The target is the reverse transcriptase zinc-binding domain-containing protein of Mytilus coruscus, or possibly one domain of it.

Target sequence: MEDKSTLKQCNIQILKIHEVHPVWRILPPITYEVKKANIKARFLTGTYLLQEHIQRFNGNSDEQKCLLCQIEQEDLIQFLLRCPALNEQRQKVFPALKQAILCNIGQNKWQEHFTGNKELLMQVIIDSSKVRENILILNDETSTEIERISRKLCYDLHCGRTLLHKRMAVARQFEAKDPGCKD

Starting minibinder: PSKKELKKELREVHDIGDKAKGKDLEEYIKALKRFIKKYRDKLVEPVVKGFENQLVLVISELEEAKQ

Backbone model:
């Protein structure tokens, strides 16, 4: 049996009998929190559509370039951690995530494990339960705090991406007087 | 400069930033300034603003580290 679907980033064992993944277990019953959880769930299940997915459907070989920065391939790491067009949104939330991790593991372990390791940081954002226990000690309080911050981070980046996509589409329509230098 | 060159140089800036801590933040600041100066006219406004915001953040982080 191969479950090589888009769920490889999610710890399926947590979702079994008496366990609900933290994204649903700790969700308060308000509309804004539901919106954040729904967006986060797309990342958890691998169903959030980035240019790497959209361009494959369109048959475009432009290497899945991010429409916001127009430089890099838009994959999960680029969206969550690197895209400069989203830096303003990221800066409002990411320091709280870093602080929550620092409070848990201390400065030395942060430098040892997270410096130069964007994949590990992405894993904390998407599903901290998959991070090795000797790196990140998850109790209920820490898990709840990291999940709350990661939901806000994912949501704010999603909203920023959506807004900028719309703004750039409108701007291109009004700039169509002489489109000679599109590349 | 080509799009390939821009992408390669951005990755180099990312590599410096990923490894930067404490005193090495000065090198990251220099890399960001150089990249922005070289490519400003070839980048769309949200991207230029994003790099400028990152530069402000790293400078502030360096100042905090000096305390």
């Amino acid at each position: 049996m191969e479950d090589k679907s888009t769920l490889k980033q999610c710890n399926i064992q947590i979702l079994k009998i008496h366990e609900v993944h933290p994204v649903w277990r700790i969700l308060p019953p308000i509309t804004y929190e539901v919106k954040k959880a729904n967006i986060k769930a797309r990342f958890l299940t691998g169903t959030y559509l980035l240019q790497e997915h959209i361009q494959r459907f369109n048959g475009n070989s432009d290497e899945q370039k991010c429409l916001l920065c127009q430089i890099e391939q838009e994959d999960l790491i680029q969206f969550l951690l690197r895209c400069p067009a989203l830096n303003e949104q990221r800066q409002k939330v990411f320091p709280a995530l870093k602080q929550a991790i620092l409070c848990n593991i201390g400065q030395n372990k942060w430098q040892e494990h997270f410096t130069g390791n964007k994949e590990l940081l992405m894993q904390v954002i998407i599903d901290s339960s998959k991070v090795r226990e000797n790196i990140l000690i998850l109790n209920d309080e820490t898990s709840t705090e990291i999940e709350r911050i990661s939901r806000k981070l994912c949501y704010d980046l999603h909203c920023g991406r959506t807004l900028l996509h719309k703004r750039m589409a409108v701007a291109r329509q009004f700039e169509a007087k002489d489109p000679g230098c599109k590349d | 400069p080509s799009k390939k060159e821009l992408k390669k140089e951005l990755r180099e800036v990312h590599d410096i930033g990923d490894k930067a801590k404490g005193k090495d933040l000065e090198e990251y600041i220099k890399a960001l300034k150089r990249f922005i100066k070289k490519y400003r006219d070839k980048l769309v406004e949200p991207v230029v603003k994003g790099f400028e915001n990152q530069l402000v953040l790293v400078i502030s982080e360096l100042e905090e580290a000096k305390q």

All structures and binding effects here are computed rather than measured, so they may be mistaken.

## E61L

Suppose the starting binder acquires E61L: which way does binding move? Sharply downward, the prediction says. The binder's E61, on helix 3, forms a salt bridge with the target's K98. Leucine cannot pair with that charge, which may be why the mutant has no reliable placement on the target. The starting design remains the running best.

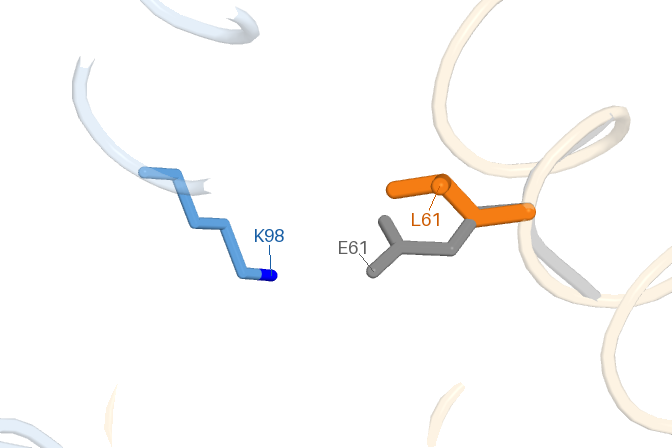
E61L laid onto the earlier pose, with the old side chain in gray, the new one in orange and the target's K98 in blue. The close-ups each come from a single predicted structure, whose polar contacts are dashed; the text follows the consensus of the predictions, so the two can differ.

## L10K+K19N

What does L10K+K19N do to affinity? It greatly lowers the predicted affinity. On helix 1, L10 rests against the target's I71 and E72, while K19 has no lasting contact. The mutant finds no convincing pose. A charge pressed against nonpolar I71 is the likelier culprit, though the two mutations are not separated.

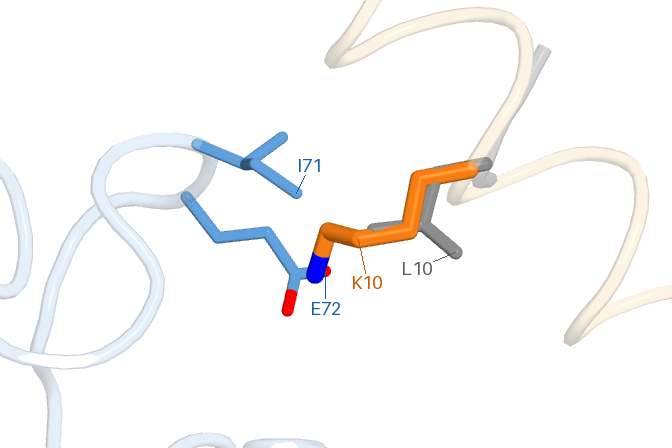
L10K laid onto the earlier pose, beside the target's I71 and E72.

## F51G

Would you expect F51G to destabilise the complex? Yes, it is predicted to do so severely. F51, on helix 3, lies against the target's P84, and with glycine there the binder has no settled position. Removing the side chain probably leaves the proline ring uncovered, and glycine may also loosen the helix.

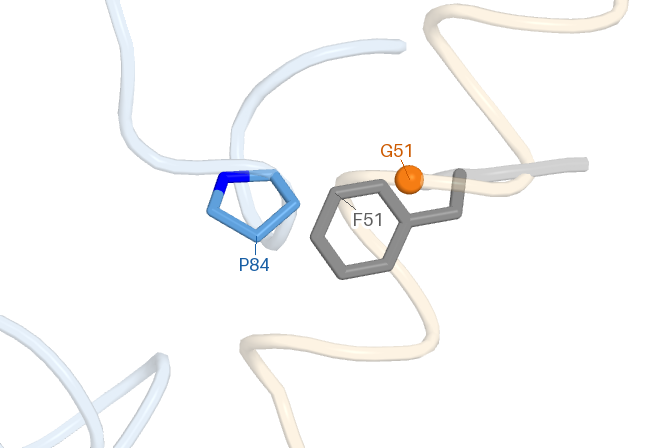
F51G overlaid on the earlier pose, next to the target's P84.

## H14F

True or false: H14F favors binding. False; it is predicted to disfavor it strongly. H14, on helix 1, hydrogen-bonds to the target's E72 and leans on R82. Phenylalanine keeps a ring but lacks the nitrogens for hydrogen bonding, and the bound arrangement becomes uncertain. This charged patch seems to need a polar partner.

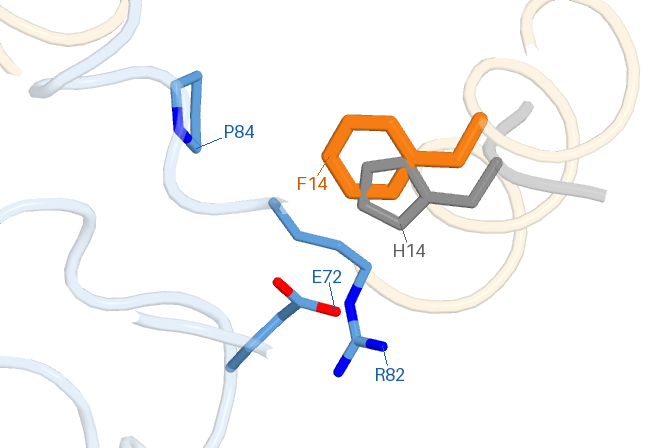
H14F among the target's E72, R82 and P84.

## G50Y+Q54T

Is G50Y+Q54T an upgrade or a downgrade for binding? A large downgrade, as modelled. On helix 3, the backbone of G50 hydrogen-bonds to the target's N87, which Q54 only grazes. No dependable complex emerges for the mutant. Tyrosine plausibly has no room where the backbone comes so close, although Q54T may share the blame.

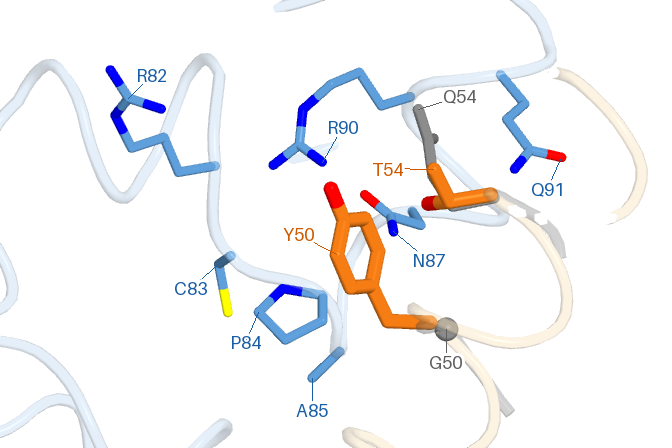
G50Y+Q54T laid onto the earlier pose, with target residues including P84, N87 and Q91.

## L57Y

If we make L57Y, does binding suffer? No, it is predicted to improve. L57, on helix 3, just reaches the target's Q91, whereas tyrosine brushes F94, P95 and K98. The longer side chain may cover this surface better, but such light contacts explain little. L57Y joins the running best.

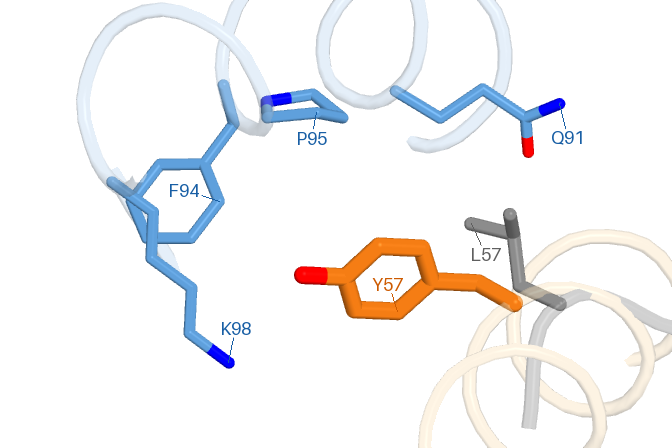
L57Y with the target's Q91, F94, P95 and K98.

## N53S+Q54R

Now give the running best N53S+Q54R: where does binding go? Most likely upward, and by a lot. In the running best, N53 on helix 3 only skims the target's N87, E88 and Q91; serine hydrogen-bonds to Q91 through both backbone and side chain. R54 keeps glutamine's faint contact with N87 and adds one with Q91.

The short serine may let the helix settle against Q91, but the credit belongs to the pair. The gain comes even though the binder's K21 leaves the target's T115 and E61 loses its bridge to K98, so that bridge appears dispensable here. Both mutations are carried forward.

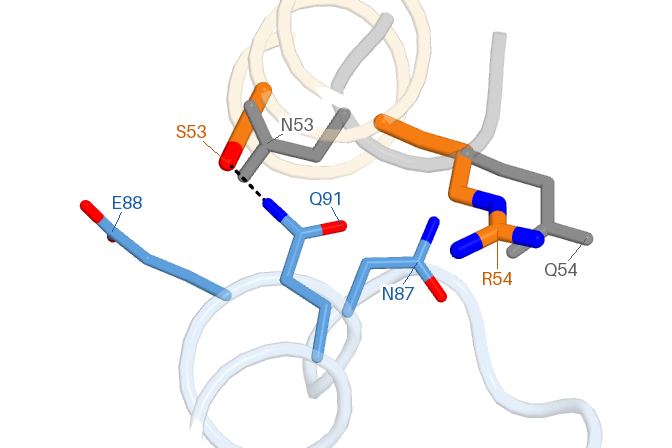
N53S+Q54R facing the target's N87, E88 and Q91.

## P46D

How does P46D affect affinity? The computed affinity falls steeply. P46, early in helix 3, nestles against the target's L164 and M168. Aspartate trades that packing for a salt bridge with the target's R167. An ion pair, which must compete with water, is apparently poor payment for the nonpolar contact. We keep proline.

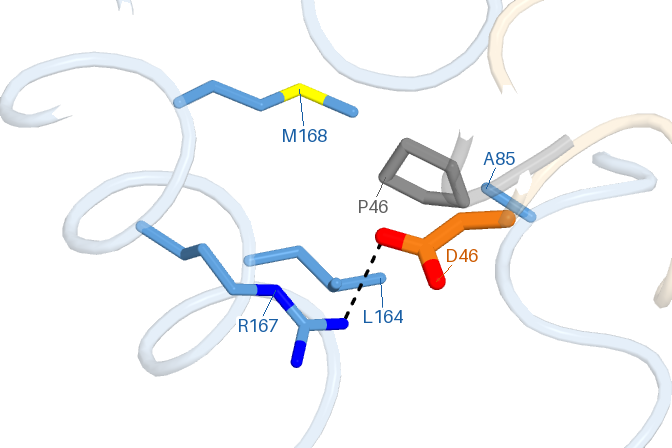
P46D with the target's A85, L164, R167 and M168.

## K7R

Should we expect K7R to destabilise the complex? Yes, the modelled complex is less stable. K7, on helix 1, lies along the target's I71. Arginine keeps that contact and hydrogen-bonds to the I71 backbone, but brings its positive charge near the target's K65. Elsewhere, the binder's D18 gains a backbone hydrogen bond to G116, and E61 regains its bridge to K98. Repulsion may outweigh these additions, and lysine stays.

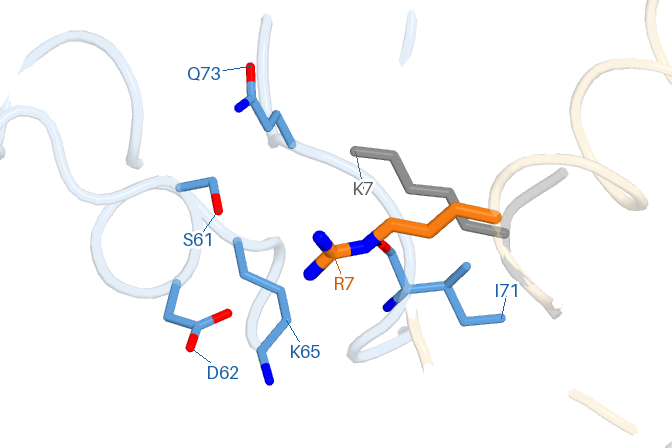
K7R near the target's S61, D62, K65, I71 and Q73.

## L32I+F51V

True or false: relative to the running best, L32I+F51V favors binding. True, according to the prediction. Position 32, on helix 2, has no steady contact before or after. F51 presses on the target's P84, whereas valine only grazes P84 and N87.

Around it, the binder's L10 gains packing with P84, and P46 with A85. H14 swaps its hydrogen bond to the target's E72 for one to the R82 backbone, while D18 loses its bridge to R82 and its packing against K118. Perhaps the smaller valine lets the helices reseat, though L32I could contribute. Both enter the running best.

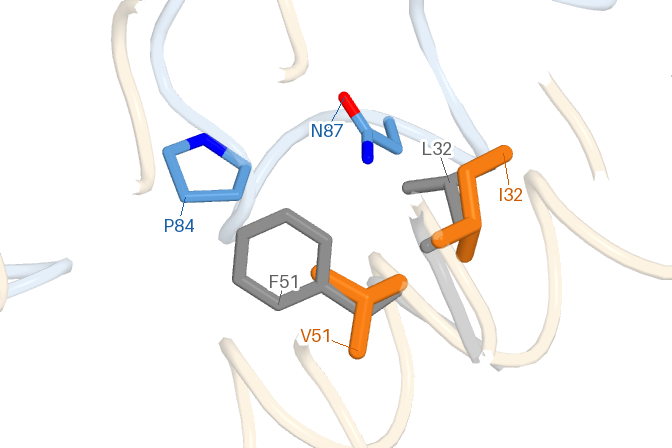
The L32I+F51V mutant near the target's P84 and N87.

## D18H+K19H

Is D18H+K19H a step up or a step down? A long step down in predicted binding. On helix 1, D18 now forms a salt bridge with the target's K118, and K19 scarcely meets T115. With two histidines, the binder cannot be placed with confidence. Losing the negative charge is a reasonable explanation, though neither mutation is tested alone.

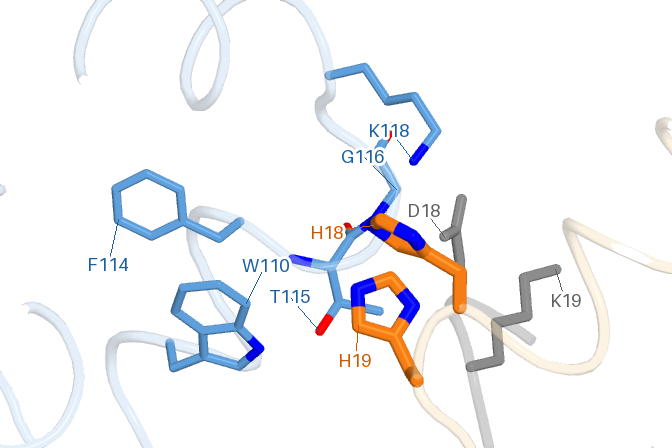
D18H+K19H overlaid on the earlier pose, with target residues including T115, G116 and K118.

## Y57F

Would binding suffer with Y57F? No, it is expected to hold about steady. Y57 by now rests on the target's Q91, and phenylalanine rests on both Q91 and P95. That suggests the ring does the work and the hydroxyl matters little. With no clear gain, the running best keeps tyrosine.

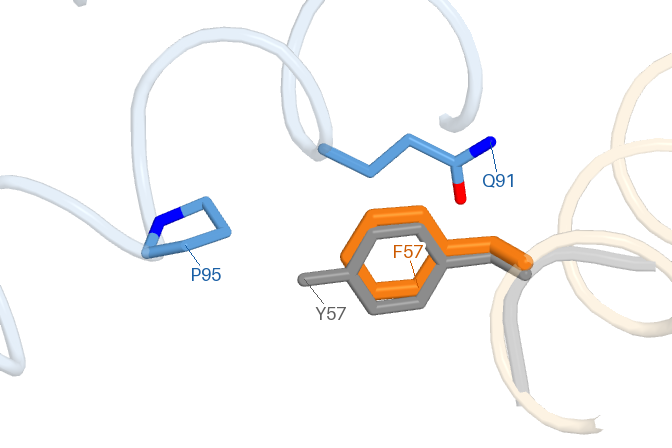
Y57F beside the target's Q91 and P95.

## K4A+K7A

Imagine the running best with K4A+K7A: which direction does binding take? Probably neither; it stays roughly flat. On helix 1, position 4 has no regular partner either way, and shortening K7 reduces its packing against the target's I71 to a light touch. Neither lysine seems essential, but the running best is unchanged.

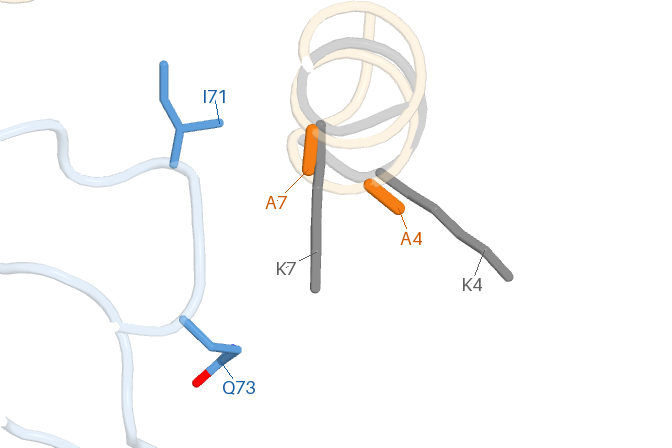
K4A+K7A with the target's I71 and Q73.

## H14R+R54D

What happens to affinity with H14R+R54D? It is predicted to drop a long way. H14 lies against the target's R82 and hydrogen-bonds to its backbone. Arginine instead forms a salt bridge with E72 while placing a like charge beside R82. Meanwhile, D54 loses the faint contacts R54 makes with the target's N87 and Q91, and the binder shifts. Repulsion at R82 may contribute, but either mutation could be responsible.

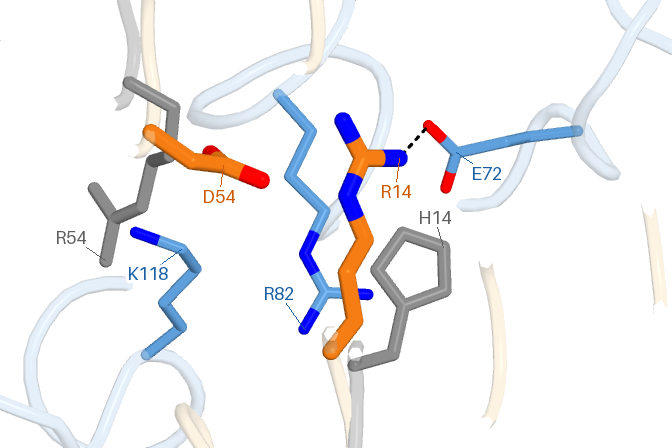
H14R+R54D with the target's E72, R82 and K118, the old binder laid onto the new pose.

## L43Q+V47E

Is L43Q+V47E likely to destabilise the complex? Yes, heavily so in the prediction, which yields no trustworthy pose. The binder's loop residue L43 just brushes the target's I71, while V47, on helix 3, sits against C69 and P84. Burying glutamate on that largely nonpolar surface is probably costly, and L43Q may add to the damage.

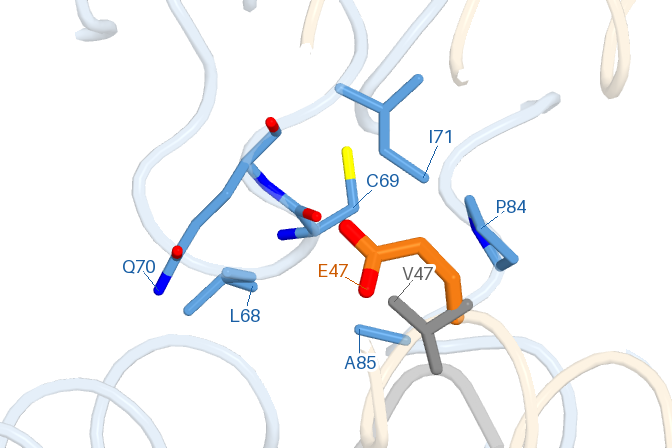
V47E laid onto the earlier pose, with target residues including C69, I71 and P84.

## S53G

True or false: S53G helps the binder hold its target. False; predicted binding is much weaker. S53 fits against the target's E88 and hydrogen-bonds to Q91, and the mutant has no well-defined bound position. Glycine removes the hydroxyl and makes helix 3 more flexible, either of which could matter. Smallness alone seems insufficient here.

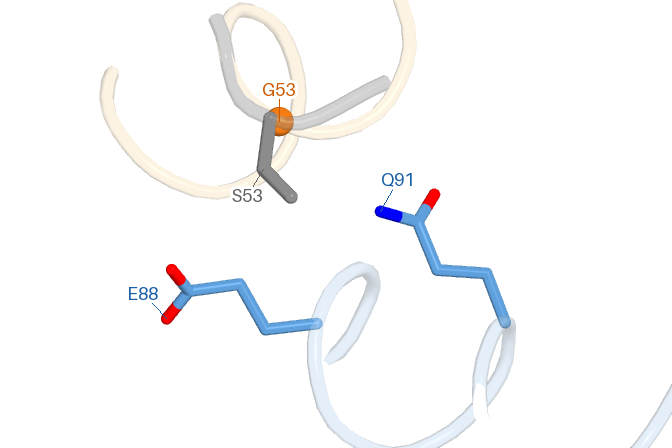
S53G overlaid on the earlier pose, by the target's E88 and Q91.

## D18N+V51K

Upgrade or downgrade: what is D18N+V51K? A major downgrade in computed binding, with no credible docked arrangement. Asparagine resembles D18 in shape but lacks the charge for its bridge to the target's K118. Lysine puts a long, charged chain where V51 lightly meets the target's P84 and N87. Both are plausible causes, and this mutant cannot tell them apart.

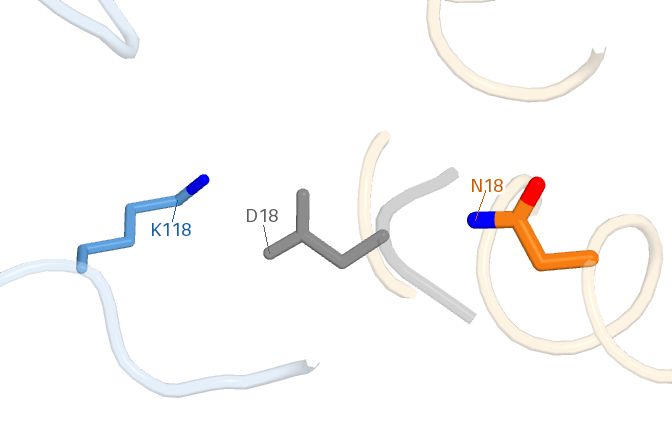
D18N laid onto the earlier pose, opposite the target's K118.

## V44M

If V44M is made, does binding suffer? Yes, it is predicted to weaken. V44, in the loop before helix 3, skims the target's L68, C69 and Q70, while methionine packs against Q70 and M168. The binder's H14 moves its hydrogen bond from the R82 backbone back to E72, D18 regains its bridge to R82, and Y57 gains packing with P95. These contacts do not readily explain the loss, though the longer side chain may disturb how the binder sits. Valine stays.

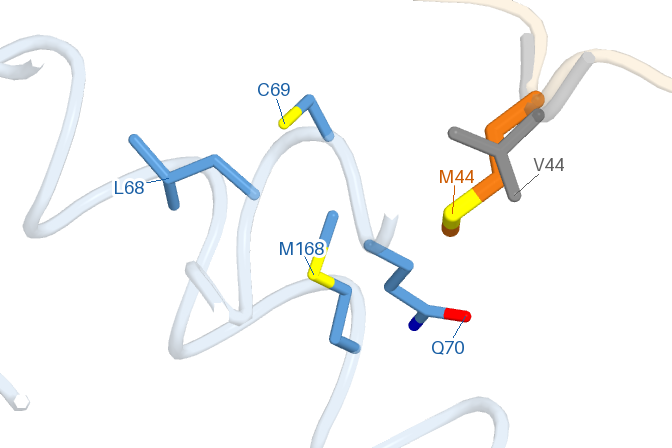
V44M with the target's L68, C69, Q70 and M168.

## What does this target want?

The best design overall carries L32I+F51V+N53S+Q54R+L57Y and is predicted to bind far better than the start.

Its sequence: PSKKELKKELREVHDIGDKAKGKDLEEYIKAIKRFIKKYRDKLVEPVVKGVESRLVYVISELEEAKQ

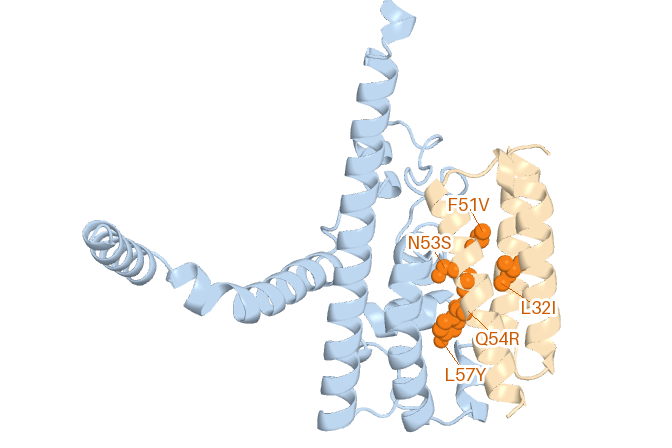
The whole final complex, with the target in pale blue, the binder in pale orange and the side chains that differ from the start as orange spheres.

The predictions favor nonpolar side chains at binder positions 10, 46 and 47, covering the target's C69, I71, P84, A85, L164 and M168. Around these they favor particular polar partners: H14 against the target's R82, a negative charge at 18 for K118, and serine at 53 for Q91. Glycine appears to suit position 50, where the backbone meets the target's N87. A modest nonpolar residue is enough at 51, and either tyrosine or phenylalanine serves at 57.

They argue against charges at 10, 46, 47 and 51, bulk at 44 and 50, glycine at 51 and 53, phenylalanine at 14, and arginine near the target's K65 or R82, although several of these warnings rest on paired mutations. Leucine at 61 also fares badly in the starting design, even though the best design does without the E61 salt bridge. An extra salt bridge or hydrogen bond is no guarantee of better predicted binding, so weigh each against what it displaces.